Designing a minibinder against a cupin domain-containing protein

The target is a cupin domain-containing protein from a Deltaproteobacteria bacterium.

Target sequence: MVKYLVEQEVKGDVFPEPFARTIKHLASPQTLGTQKIWLGIDEIQPHNSSNGHAHGGQEEVFFFLSGQGQVKLNEEEIEVGPGYCVFCPMGSFHQVINPGETILRFVAVVSPPFTPEGFGSSHGKTRKG

Starting binder: RRSRAFREAIREFRREVEALARERGDEDLEPAFEVFLEQAEDMDPDELRRRFQLFILAMLFYN

Backbone model:
């Protein structure tokens, strides 16, 4: 049986300022049942950005659909726009920044997907208080 | 109209969000949860839990 979504029918998670953006989960273990891939749509509002952080165990790819912006990758920064494909290796710090006046819209792919297991069942093996 | 199961799930989720926000010092998590609640108004309990899981993953990881 073919499993699919129509992106425009998906409701996304909406973040507040200064990180105002929408993230739509399209392909994931929780949606289409993928095992190795998370794929979503991110739409960053004018003058907002993603939270910058690093993923120790995941690699990420951005593919830009519309708008203009910047990607910070570790100590480097590049200008991005439609058709740009940016690879963020495992362990890299990355942040997507929209300094402009239109929505910056792109596909994000993460592999492997994050799991809620360490989270939903986390009783903490943290030894330090 | 909201069922008992729906209301109980929302209470559970709010407690979890509040705990995560406090633990991580994340001031954005609670405002984002209010937007999640607006989207969740018509969901049944099983769909609601899956959607909450996706919300948390987005807020903490898919950035």
């Amino acid at each position: 049986m073919v499993k699919y979504l129509v992106e425009q029918e998906v409701k996304g998670d909406v973040f507040p300022e200064p990180f105002a953006r929408t993230i739509k989960h399209l392909a994931s273990p929780q949606t289409l049942g993928t095992q190795k891939i998370w794929l979503g749509i991110d739409e960053i509002q004018p003058h907002n950005s993603s939270n910058g952080h690093a993923h120790g165990g995941q690699e990420e790819v951005f593919f830009f659909l519309s708008g203009q912006g910047q990607v910070k990758l570790n100590e480097e920064e590049i200008e991005v726009g439609p058709g740009y494909c940016v690879f963020c290796p495992m362990g890299s710090f990355h942040q997507v920044i929209n300094p402009g006046e239109t929505i910056l819209r792109f596909v994000a792919v993460v592999s492997p997907p994050f799991t809620p297991e360490g989270f939903g069942s986390s009783h903490g093996k943290t030894r330090k208080g | 109209r909201r069922s008992r199961a729906f209301r109980e799930a929302i209470r559970e989720f709010r407690r979890e969000v509040e705990a995560l926000a406090r633990e991580r010092g994340d001031e954005d998590l609670e405002p984002a949860f209010e937007v999640f609640l607006e989207q969740a108004e018509d969901m049944d309990p099983d769909e609601l839990r899956r959607r909450f899981q996706l919300f948390i993953l987005a807020m903490l990881f898919y950035n």

All structures and binding changes here come from computation, not measurement.

1. The candidate changes the binder's L to F at position 54 and L to Y at position 60, both in helix 3. L54 packs against target H25 and Q30 and hydrogen-bonds to H25 through its backbone, while L60 grazes target H53. Binding is computed to be weaker than for the starting design, which remains the running best. No reliable pose emerges, so contacts cannot explain why.

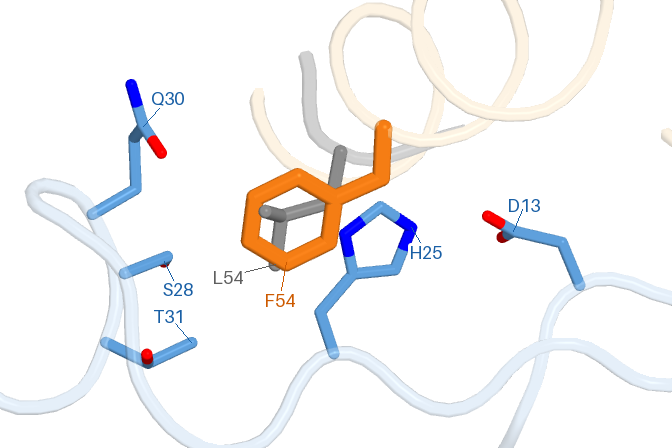
L to F at position 54 near target H25 and Q30, with the old side chain gray, the new one orange and target residues blue. The close-ups each come from a single predicted structure, whose polar contacts are dashed; the text goes by what most predictions agree on, which may be fewer bonds.

2. L to F at position 54 now comes with N to Y at position 63, where the binder's terminal asparagine hydrogen-bonds to target R21 and touches N51. The variant is predicted to perform worse than the running best. Its pose is also uncertain. The shared F54 is a suspect, but is never tested alone.

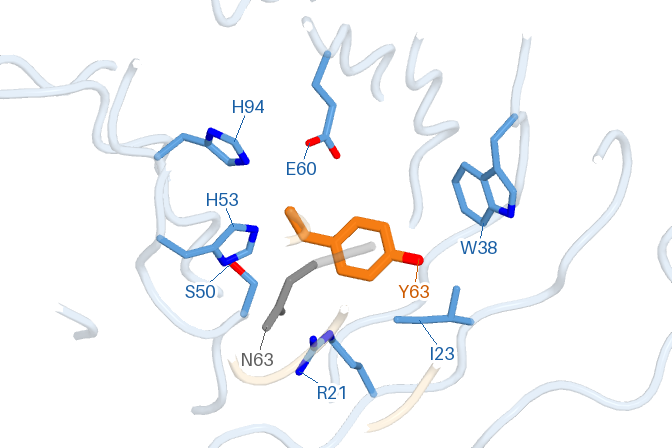
N to Y at position 63 near target R21, S50 and H53.

3. The substitutions are D to Y at position 28 and P to R at position 31, helix 2 residues that both rest on target P16. The pair pushes predicted binding sharply upward and enters the running best. Y28 packs against target P16, P18 and F19 and hydrogen-bonds to the P16 backbone, while R31 bonds to the E17 backbone. Aromatic rings stack well on proline, which probably helps, though the two substitutions share the credit.

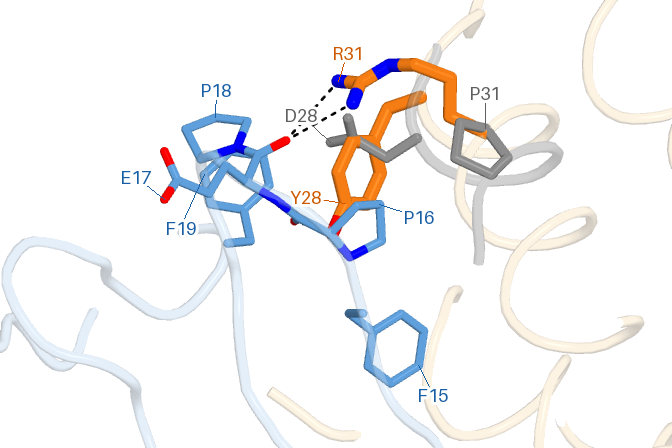
D to Y at position 28 and P to R at position 31 beside target residues F15 to F19.

4. Next come Y to N at position 28, the ring lying on the target's proline-rich loop, and F to Y at position 55, which packs on target F15. The computation gives weaker binding. N28 touches only target F19. Y55 gains a hydrogen bond to the target's V14 backbone, apparently too little to offset losses elsewhere.

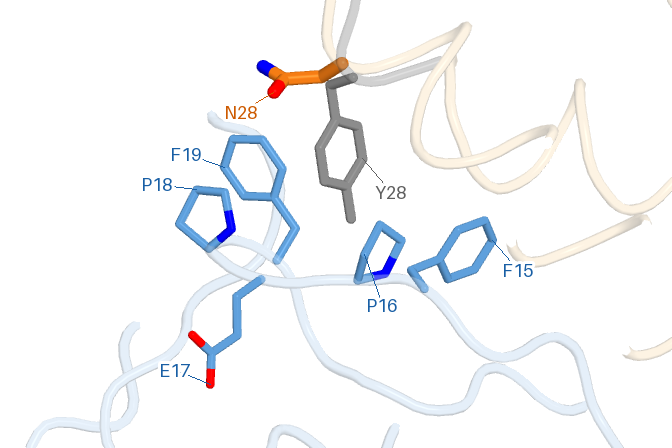
Y to N at position 28 near target P16, P18 and F19.

5. This candidate combines E to Y at position 23, which has no stable target contact, with L to F at position 54, over target H25 and Q30. It is predicted to fare worse than the running best. Y23 stays uninvolved, while F54 adds target T31 but loses the backbone bond to H25. The rigid ring may keep the helix from seating closely.

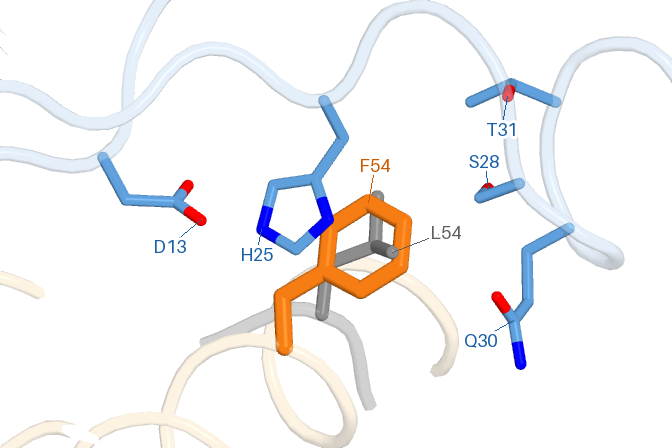
L to F at position 54 among target H25, Q30 and T31.

6. The substitutions are L to F at position 60, which lacks a lasting contact, and F to G at position 61, which packs on target F114 and bonds through its backbone to H53 and H55. Predicted binding moves upward, and both are carried forward. F60 packs on target F119 and takes over the H55 bond, G61 keeps the H53 bond, and binder L57 gains target T115 and F119. Moving the ring one position may let the helix end settle better.

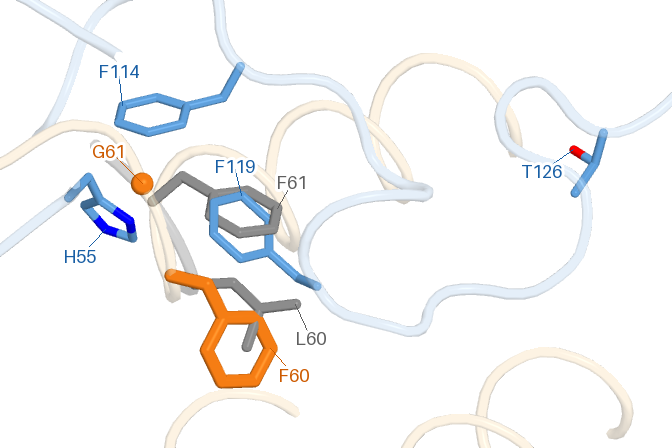
L to F at position 60 and F to G at position 61 near target H55, F114 and F119.

7. Here the binder takes L to I at position 20, R to Q at position 31 and F to Y at position 55. The old residues contact target G120, the E17 backbone and F15, respectively. Computed binding is weaker. I20 only brushes target F119, and Q31 rests on P16 without the E17 bond. Y55 again bonds to the target's V14 backbone, but binder Y28 and A32 leave F15, so looser packing may contribute.

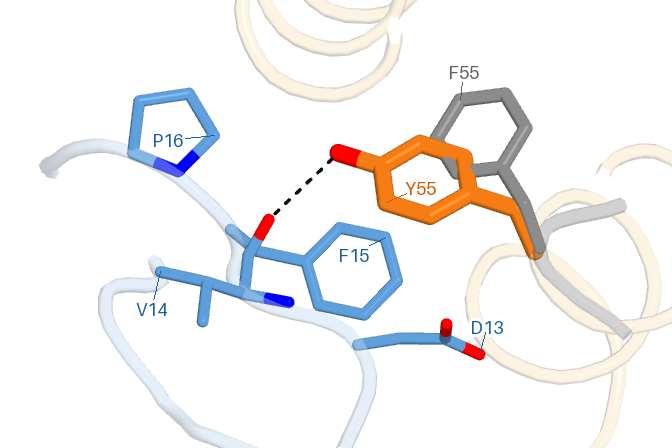
F to Y at position 55 beside target D13, V14 and F15.

8. Y to F at position 28 removes the hydroxyl from a residue bonded to the target's P16 backbone, and L to A at position 54 trims one touching target H25 and Q30. The variant is expected to bind less well than the running best. F28 keeps its packing but loses the hydrogen bond, and both A54 and binder R50 lose target Q30. Either loss could matter.

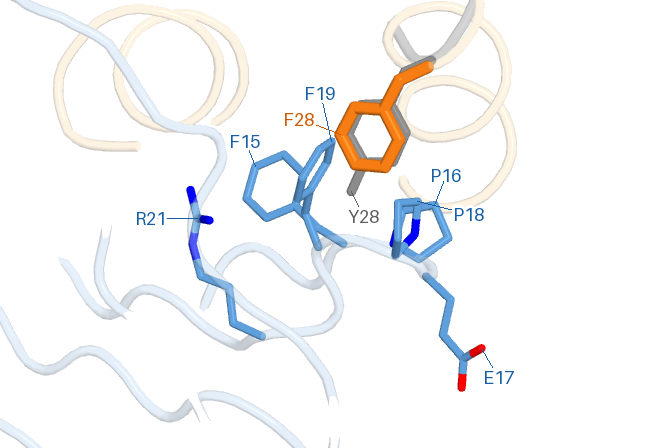
Y to F at position 28 near target F15, P16, P18 and F19.

9. The candidate has A to V at position 58, nestled against target D13, F15 and I23, and M to Q at position 59, also on F15. Together they push predicted binding downward. V58 loses target D13, Q59 scarcely reaches F15, and binder L54 loses its bond to target H25. Branching at 58 may crowd a close fit.

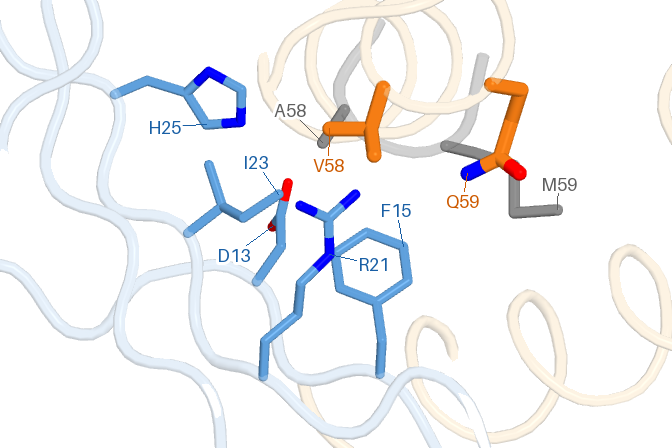
A to V at position 58 and M to Q at position 59 near target D13, F15 and I23.

10. R to M at position 49, which skims target T126, accompanies L to K at position 54, on target H25 and Q30. Computed binding is much weaker. With no dependable pose, the cost of partly burying a charge at 54 is only a possible explanation.

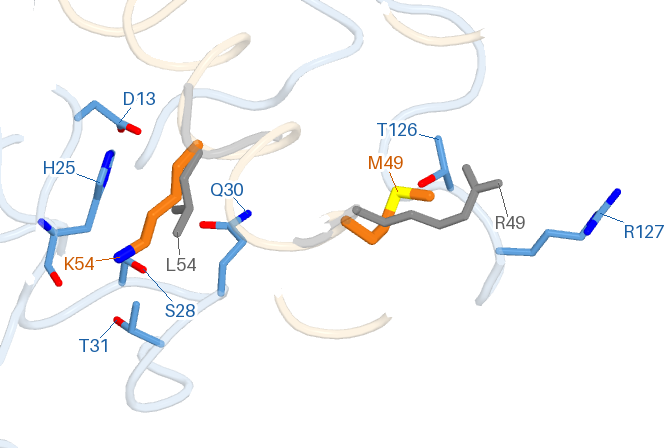
L to K at position 54 and R to M at position 49, overlaid on the earlier design's pose, near target H25, Q30 and T126.

11. The substitutions are R to K at position 31, bonded to the target's E17 backbone, and R to F at position 51, which bonds to the target's G12 backbone and forms a salt bridge with D13. The variant is predicted to do far worse than the running best. Its placement is unresolved, but phenylalanine cannot supply either of R51's polar interactions.

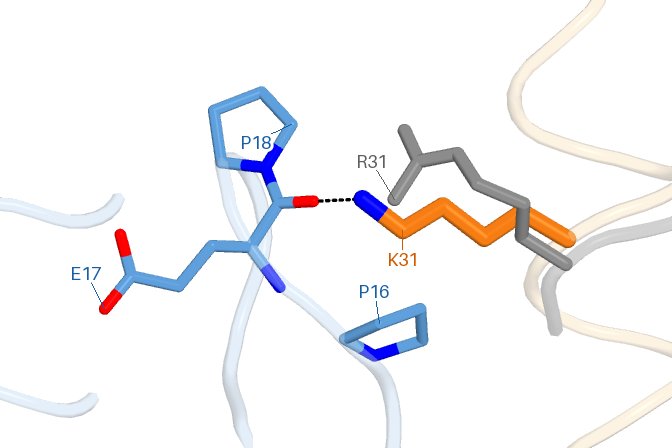
R to K at position 31 beside target P16, E17 and P18.

12. Q to F at position 53, lightly touching target G124 and K125, joins Y to F at position 62. Binder Y62 packs among target H25, W38, V110 and F114 and hydrogen-bonds to the F114 backbone. Predicted binding goes down. F53 gains target P116, but F62 loses H25 and the F114 bond, suggesting that the hydroxyl helps anchor the ring.

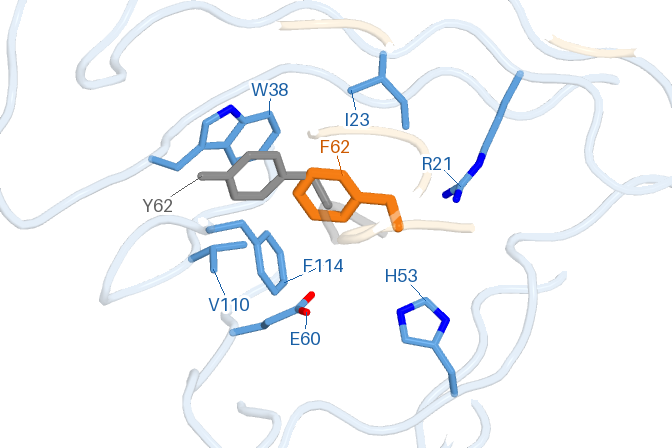
Y to F at position 62 among target I23, W38, V110 and F114.

13. This candidate carries R to Q at position 49, at the fringe near target T126, and F to K at position 55, on target F15. The calculation gives weaker binding. Q49 makes no lasting contact. K55 touches target D13 and F15 and bonds to the V14 backbone, while binder R51 loses its G12 bond and D13 salt bridge. The lysine may disturb that polar network.

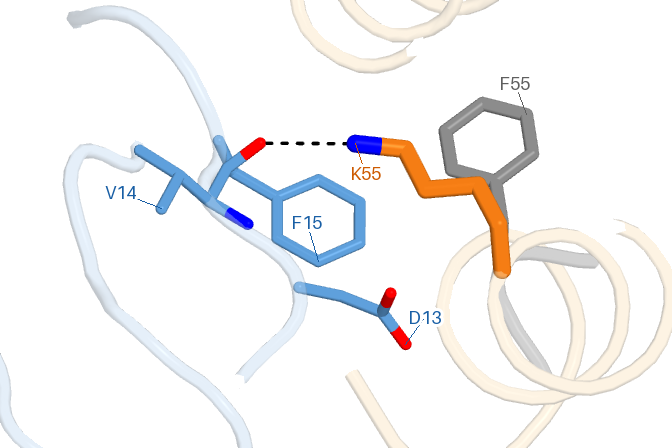
F to K at position 55 beside target D13, V14 and F15.

14. The binder takes L to E at position 54, against target H25 and Q30, and G to E at position 61, whose backbone bonds to target H53. Predicted performance falls below the running best. E61 gains target H55 and F114, but E54 sits near the like-charged target D13, and binder R51 loses its salt bridge. Repulsion is a likely contributor.

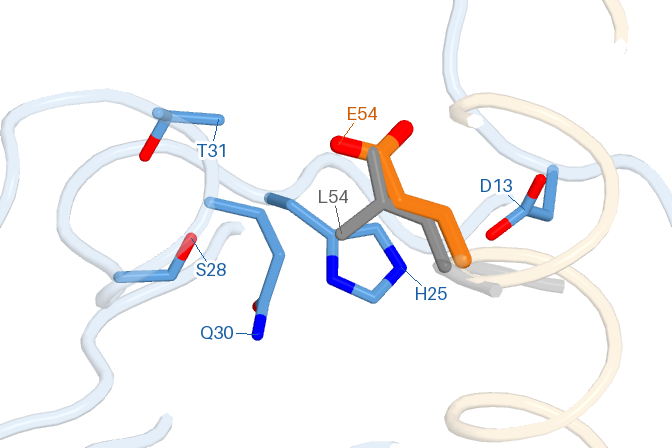
L to E at position 54 near target D13, H25 and Q30.

15. The substitutions are Q to N at position 39, L to M at position 54 and M to H at position 59. Q39 bonds to the target's G12 backbone and touches V14, L54 covers target H25 and Q30, and M59 meets target F15. The trio pushes predicted binding upward and joins the running best. N39 bonds through its backbone to target K11, H59 keeps F15, and M54 adds T31 while retaining the H25 bond. Methionine's flexibility may allow what phenylalanine did not, though its contribution is not isolated.

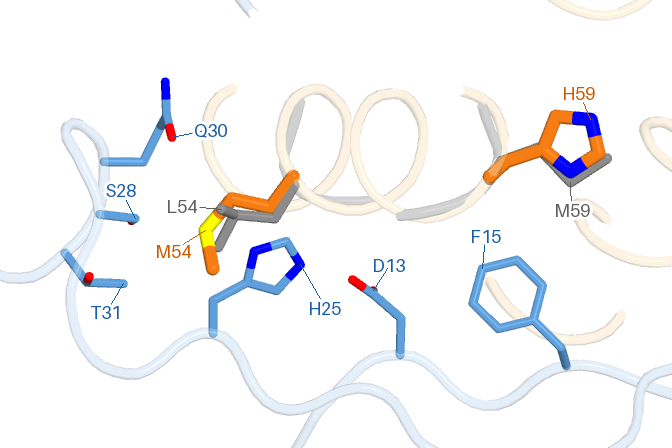
L to M at position 54 and M to H at position 59 near target F15, H25, Q30 and T31.

16. Next are Y to W at position 28, on the target's proline-rich loop, M to T at position 54, on target H25, Q30 and T31, and Y to L at position 62, in the pocket by target W38. Computed binding is far weaker. W28 and T54 gain hydrogen bonds to target E17 and D13, but W28 loses P18, T54 loses Q30 and T31, and L62 loses H25, V110 and F114. The lost packing probably outweighs the new bonds.

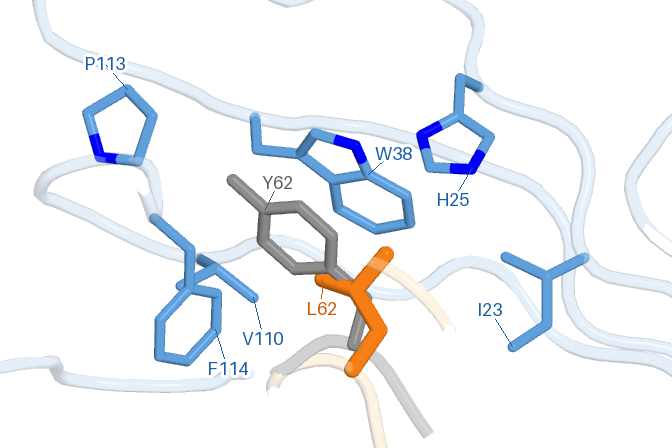
Y to L at position 62 among target I23, W38, V110 and F114.

17. A to V at position 32, on target F15, is paired with Y to W at position 62, bonded to the target's F114 backbone. The variant is predicted to fall far short of the running best. V32 adds target P16, W62 loses H25 and the F114 bond, and the binder shifts. Like F and L, tryptophan lacks the hydroxyl, and it may also be too large.

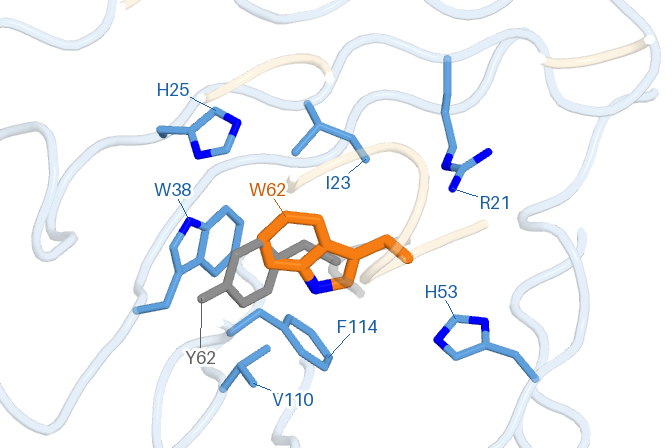
Y to W at position 62 among target H25, W38, V110 and F114.

18. The candidate makes L to Q at position 20, which touches target S121, and A to L at position 58, against target D13, F15 and I23. Predicted binding drops steeply. Q20 only grazes target F119. L58 adds target H25, but the binder moves and M54 loses its H25 bond, as L54 did alongside V58. Extra bulk probably wedges the helix away.

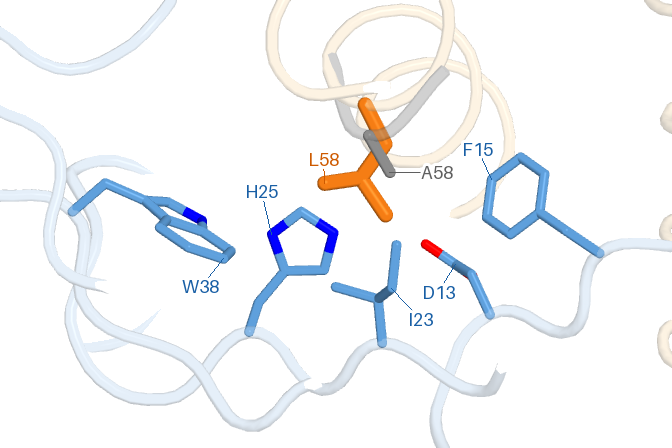
A to L at position 58 among target D13, F15, I23 and H25.

The best design overall is candidate 15, which also carries the substitutions from candidates 3 and 6. It has a confidently modelled interface and is predicted to bind far better than the start.

Final binder: RRSRAFREAIREFRREVEALARERGDEYLERAFEVFLENAEDMDPDELRRRFQMFILAHFGYN

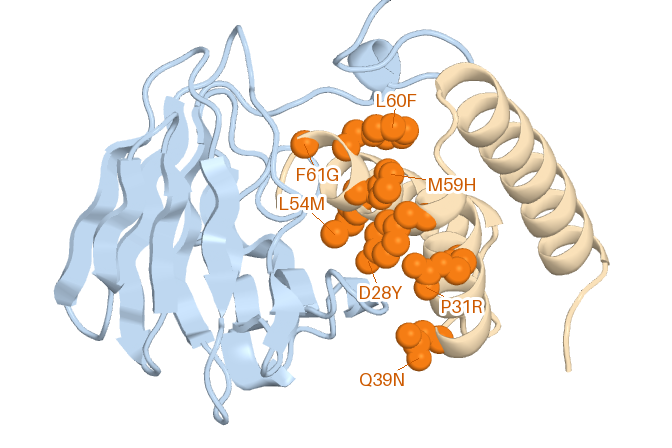
The final complex, with the target pale blue, the binder pale orange and side chains that differ from the start as orange spheres.

Since substitutions always came in groups, preferences at single positions are inferences. The predictions favor tyrosine at binder positions 28 and 62, the first lying on target P16, P18 and F19 and the second filling the pocket of H25, W38, V110 and F114. Each combines ring packing with a hydrogen bond to the target's backbone. Arginine at 31 suits the target's E17 backbone, and arginine at 51 is best retained near the acidic D13, although its salt bridge is not seen in the final model.

Along helix 3, the predictions favor a flexible, nonpolar side chain at 54, phenylalanine at 55 against target F15, and a small alanine at 58. L57 covers target F114 to P116 and F119, and phenylalanine at 60, paired with glycine at 61, adds packing on F119. They disfavor charged, short or aromatic residues at 54, bulk at 58, replacing either tyrosine, and trading close packing for extra hydrogen bonds.